# Mutating a nanobody against a bacterial helix-turn-helix protein

The target was a bacterial DNA-binding helix-turn-helix protein.

Target sequence: MEQELIFKNRIRMWRAEKRISQGELAELVGVSRQTISSIENLQFCPSARLALLICVALEKSFEEVFYFDLEQSLSNKRKTKLLLEEQKE

Starting nanobody, numbered sequentially along the chain: QVQLQESGGGLVQAGGSLRLSCAASGSTSGIVNMGWYRQAPGKEREFVAAIDDFGSTDYADSVKGRFTISRDNAKNTVYLQMNSLKPEDTAVYYCAVVRLLRGLTLYWGQGTQVTVSS

Co-folded model of the target and the binder:
């Protein structure tokens, strides 16, 4: 059974700590502001290279910025299983 | 220190083409991203296009399909081919370069004027 992992990030939190905007971060890592916004909002998964550049810009390790949300992933799987069980009745 | 020399701007009719160039010189080791931004009168500077050292590109929606960014790593030069130009593309175009050593440093060119007449 493959478990679906939800890939998330803390970019908004660490940008606030450094007091830099999405646009300023985008300039440092060489992408559009829209690309940064899409990553923050989980609409786009960055390449490994872009993810590491973001970490360098934020002065954080990869694990401080990016992670899989195992609890939400497990919760989503439970909701799907409960829905399928309701359909049987 | 990185010095950036832009060229290729000018006046062109709507529907025409221009090719911008930006050559980086000086301390050019560690250049990881090169790109273009533009600023029209009374507006904030906006992203146009960027390319990394593996050739991966990103474009603003307003130029996608009309503009093409490329780079020559041996010459530390980035190019912007601008086709199907519109009066709305009129702006000062700035070259930007990101250098990675101990951290990221952003360098800006002085800009080159592009004017698209109708």
């Amino acid at each position: 059974m493959e478990q679906e992992l939800i890939f998330k990030n803390r970019i908004r939190m660490w940008r606030a700590e450094k007091r830099i905007s999405q646009g300023e971060l985008a300039e440092l890592v060489g992408v559009s502001r829209q690309t940064i916004s899409s990553i923050e909002n989980l609409q786009f998964c960055p390449s490994a290279r872009l993810a590491l550049l973001i970490c360098v810009a934020l002065e954080k390790s990869f694990e401080e910025v990016f992670y899989f949300d195992l609890e939400q992933s497990l919760s989503n799987k439970r909701k799907t299983k409960l829905l399928l069980e309701e359909q049987k009745e | 220190q990185v010095q950036l020399q832009e060229s290729g701007g000018g006046l062109v009719q709507a529907g025409g083409s221009l090719r911008l160039s930006c050559a980086a010189s000086g301390s050019t080791s560690g250049i990881v991203n090169m790109g273009w931004y533009r600023q029209a009168p009374g507006k904030e500077r906006e992203f146009v296009a960027a390319i990394d050292d593996f050739g991966s590109t990103d474009y603003a929606d307003s130029v996608k399909g009309r503009f093409t960014i490329s780079r020559d790593n041996a010459k530390n030069t980035v190019y912007l081919q601008m086709n199907s130009l519109k009066p709305e593309d009129t702006a000062v175009y700035y070259c930007a370069v990101v250098r990675l050593l101990r951290g990221l440093t952003l360098y800006w060119g002085q800009g080159t004027q592009v004017t698209v007449s109708s």

All structures and binding effects were predicted from computer models of the interface rather than measured.

1. The first variant changed the binder's D to H at position 52 (CDR2) and V to M at position 98 (CDR3). Predicted affinity fell far below that of the starting design. D52 had formed a salt bridge with target R49, and V98 had rested against target L28. The variant could not be placed reliably, so lost charge and added bulk could not be told apart as causes. Both mutations were dropped.

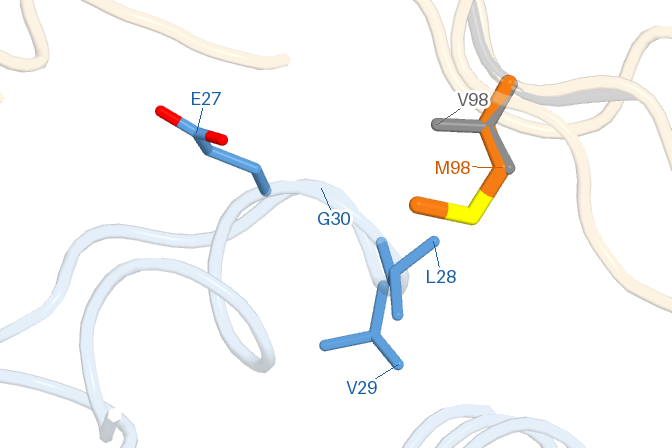
V to M at position 98, overlaid on the earlier pose near target E27, L28, V29 and G30, with the old side chain gray, the new one orange and target residues blue. Dashes in these pictures mark polar contacts in a single prediction; the text goes by what most predictions agree on, which may be fewer bonds.

2. With F to V at position 54 (CDR2) and L to F at position 104 (CDR3), the modelled grip was much looser. Binder F54 had lain against target R49, and L104 against the hydrophobic patch of target L28, V56 and A57. One side chain shrank and the other grew, but no dependable pose emerged to show which mattered. The starting design stayed.

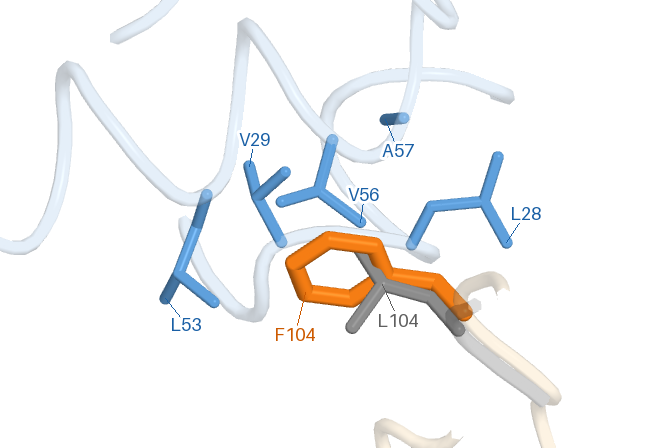
L to F at position 104, overlaid on the earlier pose near target L28, V56 and A57.

3. N to W at position 33 (CDR1), with D to H at position 52, was predicted to be favorable for binding. Binder N33 had hydrogen-bonded to target R49 and the V29 backbone. W33 instead bonded to the target's L28 backbone and covered V29 and G30. Binder H52 traded the salt bridge for a hydrogen bond to target R49 and added bonds to the V29 and G30 backbone. Glycine leaves the main chain exposed, which plausibly suited two flat rings able to donate hydrogen bonds. Binder A50 and D58 also gained contacts with target G30 and V31, respectively, while V98 drew away from target L28. The pair was carried forward, with the credit shared.

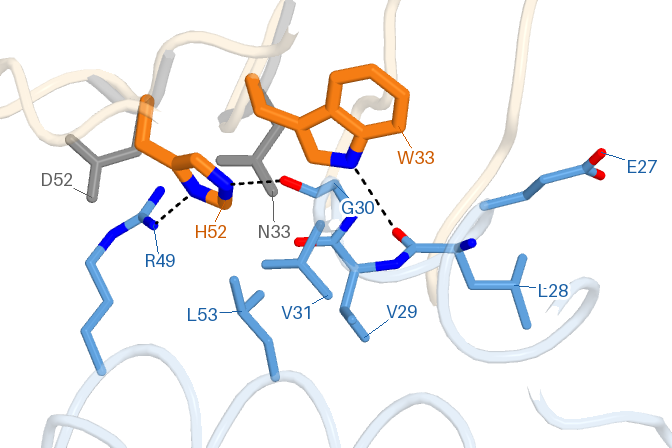
N to W at position 33 and D to H at position 52, with target L28, V29, G30 and R49.

4. Relative to the best design so far, D to F at position 58 (CDR2) seemed to strongly disfavor complex formation in the model. Binder D58 had touched target V31 and hydrogen-bonded to T35 and the S32 backbone. No convincing pose remained, probably because a bulky phenyl ring cannot replace those bonds. D58 was kept.

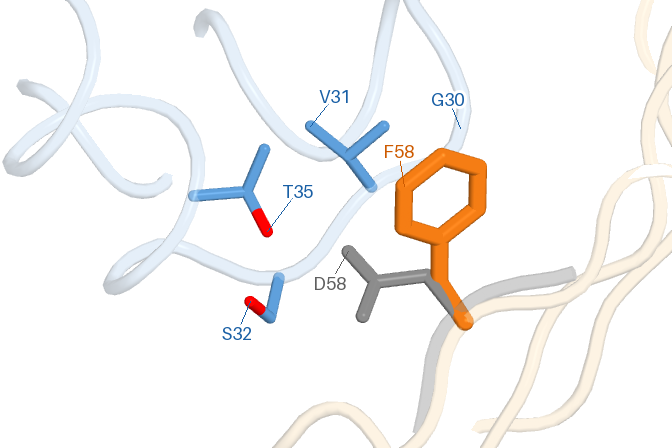
D to F at position 58, overlaid on the earlier pose near target V31, S32 and T35.

5. V to D at position 32 (CDR1) and L to I at position 104 severely compromised predicted affinity. Binder V32 had bonded to target R49 through its backbone, so an acidic side chain was not needed for that contact. Isoleucine changed the branching against target L28, V56 and A57. With the pose uncertain, the cause was unresolved, and neither mutation was retained.

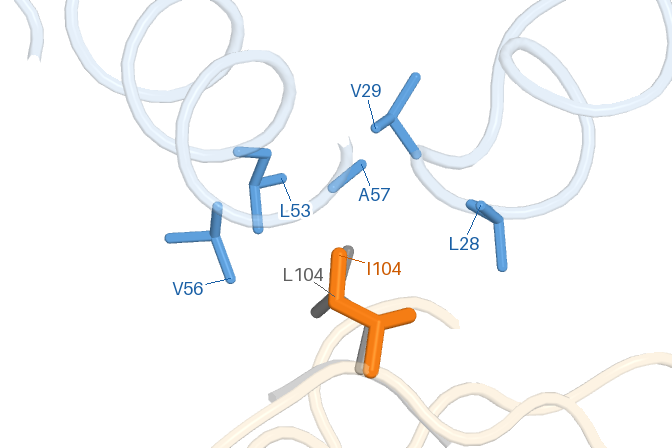
L to I at position 104, with target L28, V56 and A57.

6. After A to V at position 50 and D to Y at position 53, both in CDR2, computed binding was far weaker. Binder A50 had sat against target G30, and D53 had made a salt bridge with target R49. Crowding or loss of charge could have been responsible, though there was no reliable structure to check. Both were discarded.

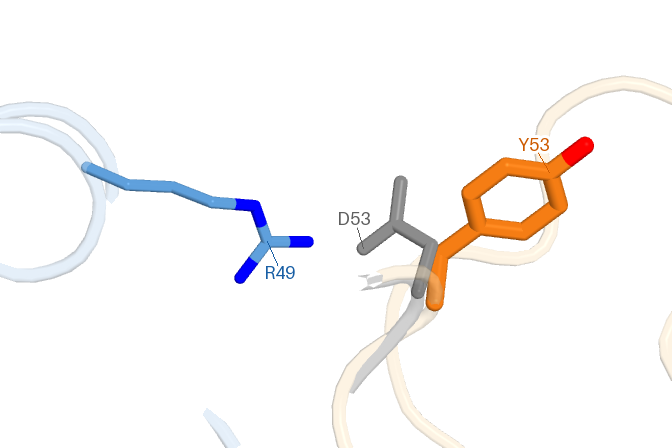
D to Y at position 53, overlaid on the earlier pose near target R49.

7. D to E at position 53 and L to A at position 100 (CDR3) left predicted affinity greatly diminished. Glutamate preserved the charge that paired with target R49 but lengthened the side chain. Alanine shortened a binder residue that had only grazed target L53 and V56. These modest contact changes did not readily explain why the pose became uncertain. The pair was set aside.

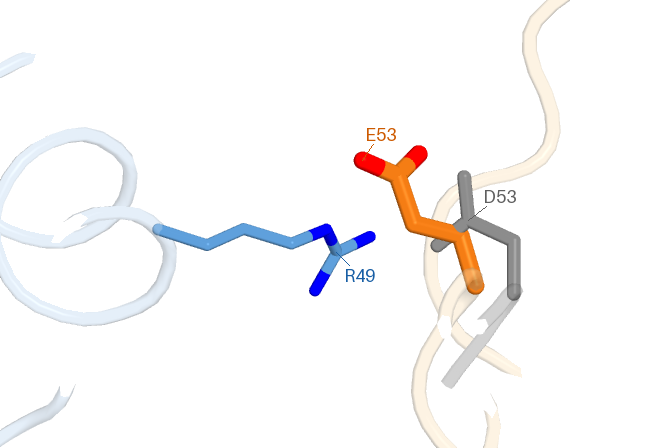
D to E at position 53, overlaid on the earlier pose near target R49.

8. With L to R at position 106 (CDR3), the modelled grip was tighter than before. Binder L106 had by now only brushed target E27. R106 lay along target E27 and L28 and formed a salt bridge with E27. Arginine's long carbon chain and charged tip apparently suited a helix displaying an acid beside a leucine. This single mutation joined the best design so far.

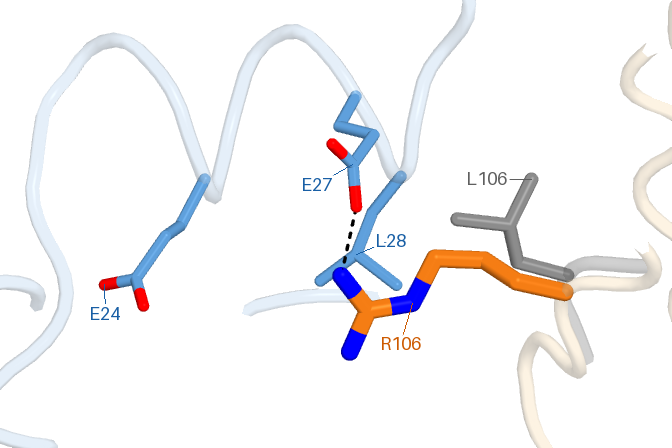
L to R at position 106, with target E24, E27 and L28.

9. D to W at position 53, with L to F at position 104, was predicted to be highly unfavorable for binding. The first removed the acid that paired with target R49, and the second enlarged the side chain facing target L28, V56 and A57. No trustworthy pose was found. Losing the salt bridge was a plausible but unisolated cause, and neither mutation was kept.

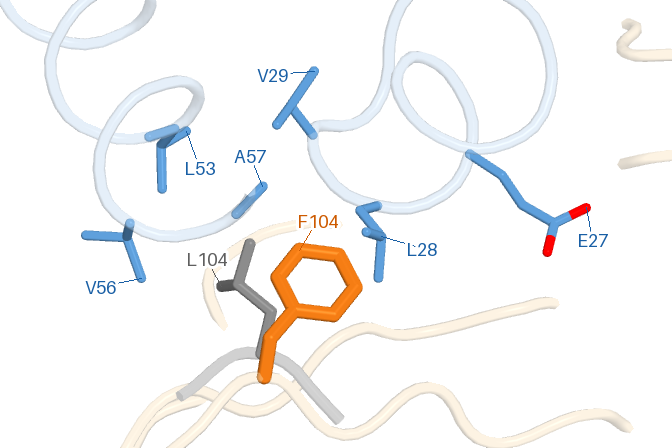
L to F at position 104, overlaid on the earlier pose near target L28, V56 and A57.

10. Relative to the best design so far, W to N at position 33 and V to L at position 98 appeared to strongly disfavor the modelled complex, leaving its pose uncertain. Binder W33 had covered target V29 and G30 and bonded to the L28 backbone, while V98 had scarcely reached target E27 and L28. As in variant 1, N33, H52 and a larger residue at 98 fared poorly together, possibly through lost packing or crowding. Both mutations were dropped.

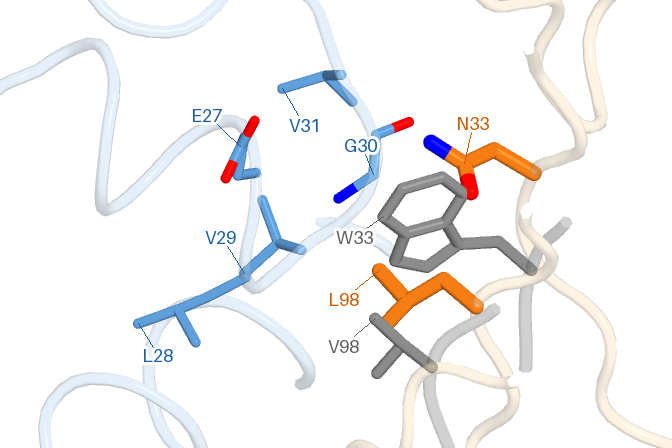
W to N at position 33 and V to L at position 98, with target E27, L28, V29 and G30.

11. H to D at position 52 and L to F at position 100 sharply reduced predicted affinity. Binder D52 regained the salt bridge with target R49, and F100 pressed on target V56, which leucine had only skimmed. However, histidine's hydrogen bonds to the target's V29 and G30 backbone disappeared. Those bonds may have been worth more than the charge pair, although F100 could also have contributed. H52 and L100 stayed.

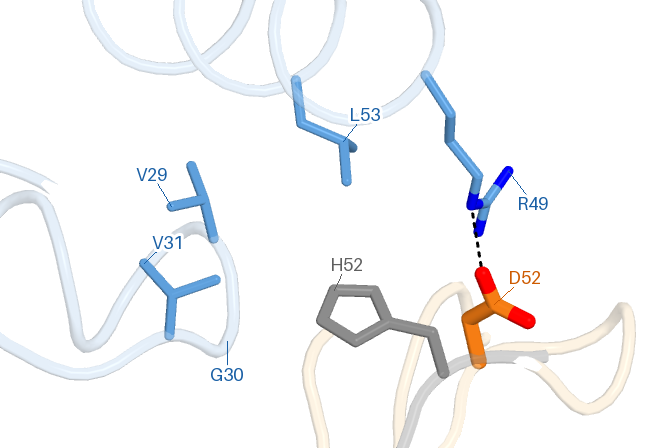
H to D at position 52, with target V29, G30 and R49.

12. After A to G at position 50 and L to I at position 104, computed binding was much weaker, with no credible pose. Glycine removed the methyl group that met target G30, and isoleucine reshaped the contact with target L28, V56 and A57. The loss could not be assigned to either, and both were discarded.

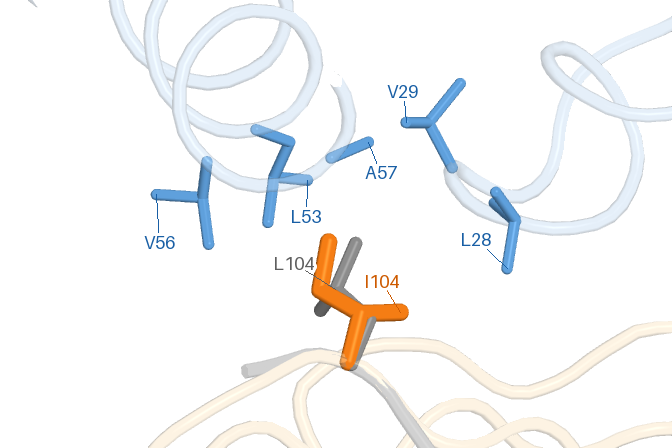
L to I at position 104, with target L28, V56 and A57.

13. With V to G at position 98 and L to F at position 104, predicted affinity improved over the best design so far. Binder G98 gave up valine's marginal contacts. F104 kept target L28, V56 and A57 and added V29 and L53, while binder L100 settled against target V56. Phenylalanine had fared badly in variants 2 and 9, so its effect seemed to depend on the accompanying residues. Glycine may have given the loop room to adjust. Both mutations were carried forward.

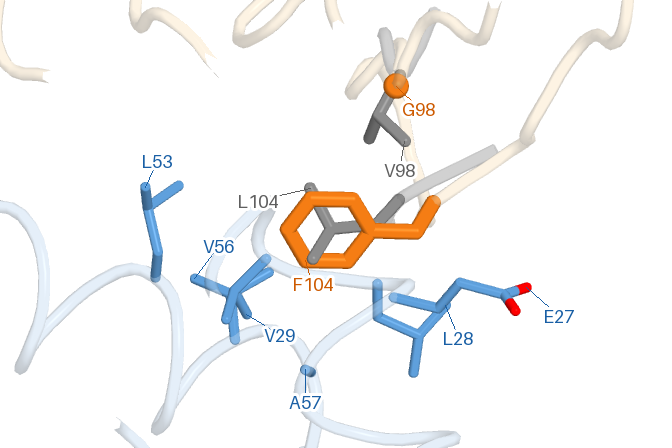
L to F at position 104 and V to G at position 98, with target L28, V29, L53, V56 and A57.

14. With F to V at position 54 and F to I at position 104, the modelled grip was tighter than before. Binder V54 still met target R49, while I104 kept only target L28 and V56. Elsewhere, binder W33 gained packing against target L28, and D58 against target S32. The smaller side chains may have let the binder seat differently, but the contacts did not fully explain the gain. Both residues had appeared in poor variants, again suggesting dependence on context. The pair was retained.

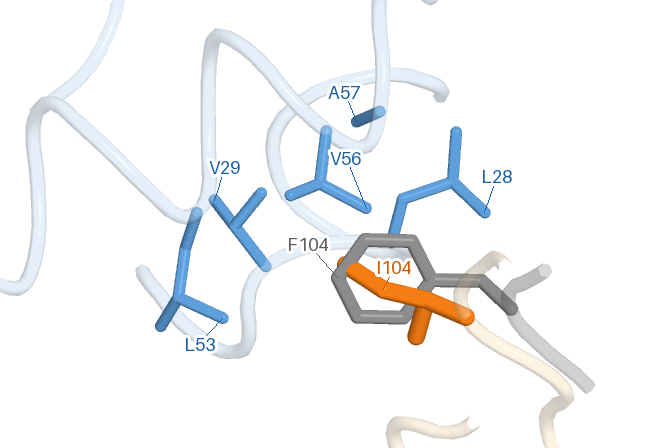
F to I at position 104, with target L28, V29, L53, V56 and A57.

15. Y to F at position 59 (CDR2) was predicted to be about neutral for binding. Either ring only grazed target S32, so the hydroxyl probably contributed little. Binder Y59 stayed.

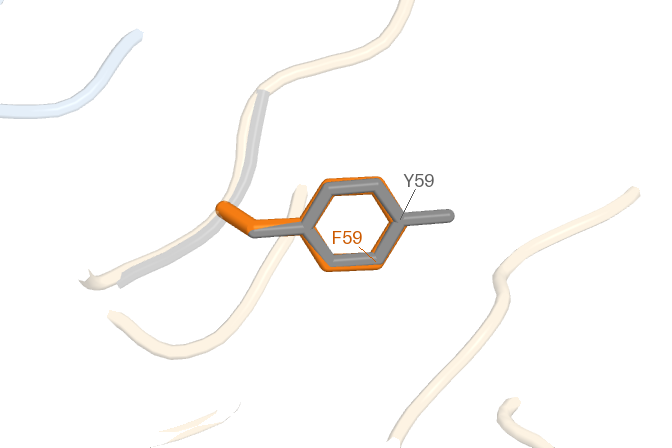
Y to F at position 59, with no target residue close enough to be drawn.

16. Relative to the best design so far, W to N at position 33 and R to P at position 106 seemed to heavily disfavor the modelled complex. They removed the ring covering target L28, V29 and G30 and the salt bridge to target E27. Proline also restricts the backbone. Any of these could have left the pose uncertain, and neither mutation was kept.

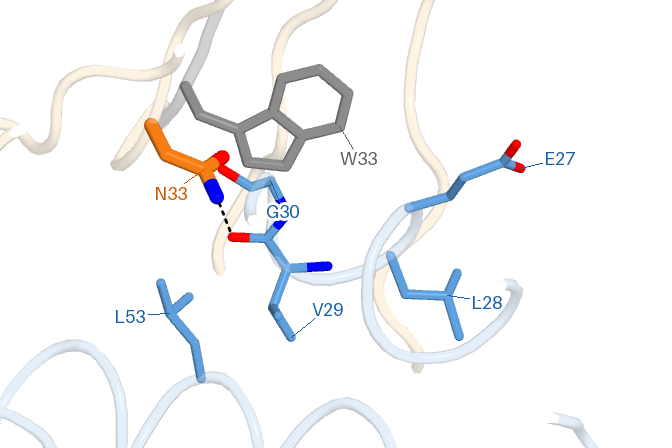
W to N at position 33, with target L28, V29 and G30.

17. W to L at position 33 severely compromised predicted affinity and gave no reliable pose. Leucine is hydrophobic, but it lacks both the broad ring that covered target L28, V29 and G30 and the NH able to bond to the L28 backbone. This single mutation suggested that hydrophobicity alone was insufficient here. W33 stayed.

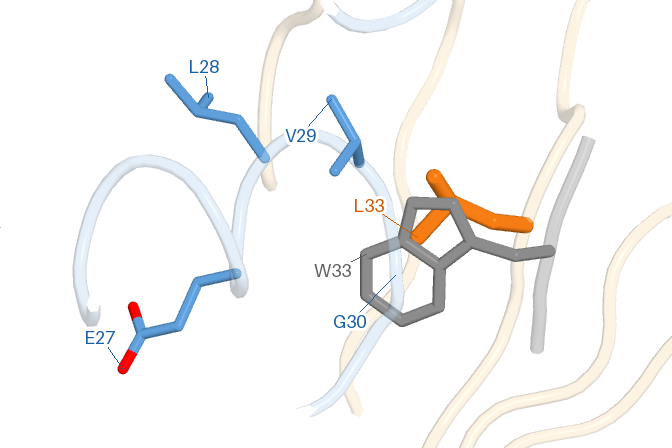
W to L at position 33, with target L28, V29 and G30.

The best design overall was variant 14, carrying W33, H52, V54, G98, I104 and R106. It had a confidently modelled interface and was predicted to bind far better than the starting nanobody.

Final sequence: QVQLQESGGGLVQAGGSLRLSCAASGSTSGIVWMGWYRQAPGKEREFVAAIHDVGSTDYADSVKGRFTISRDNAKNTVYLQMNSLKPEDTAVYYCAVGRLLRGITRYWGQGTQVTVSS

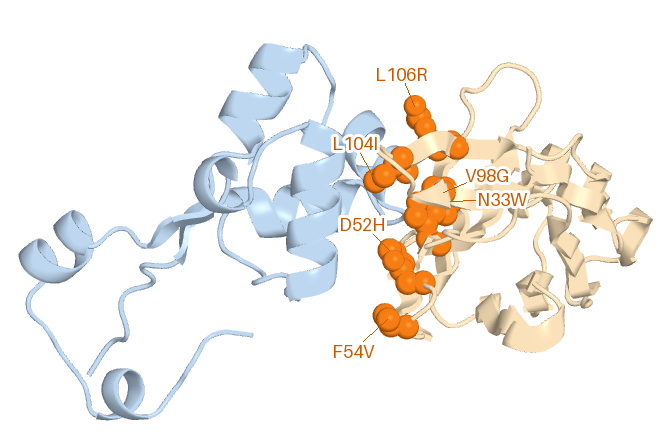
The final complex, with the target pale blue, the binder pale orange and side chains that differ from the start as orange spheres.

The predictions favored a binder that covered target L28 to G30 with rings able to hydrogen-bond to the backbone, as W33 and H52 did. They favored arginine at binder position 106, opposite target E27, and retained D53 opposite target R49 and D58 beside target S32 and T35. The target's L28 and V56 patch suited a hydrophobic residue at binder position 104, with the preferred shape depending on the rest of the design.

The clearest changes to avoid were leucine at binder position 33 and phenylalanine at 58. Replacing A50 or D53, or enlarging residue 98, also accompanied large predicted losses, though only in paired mutations.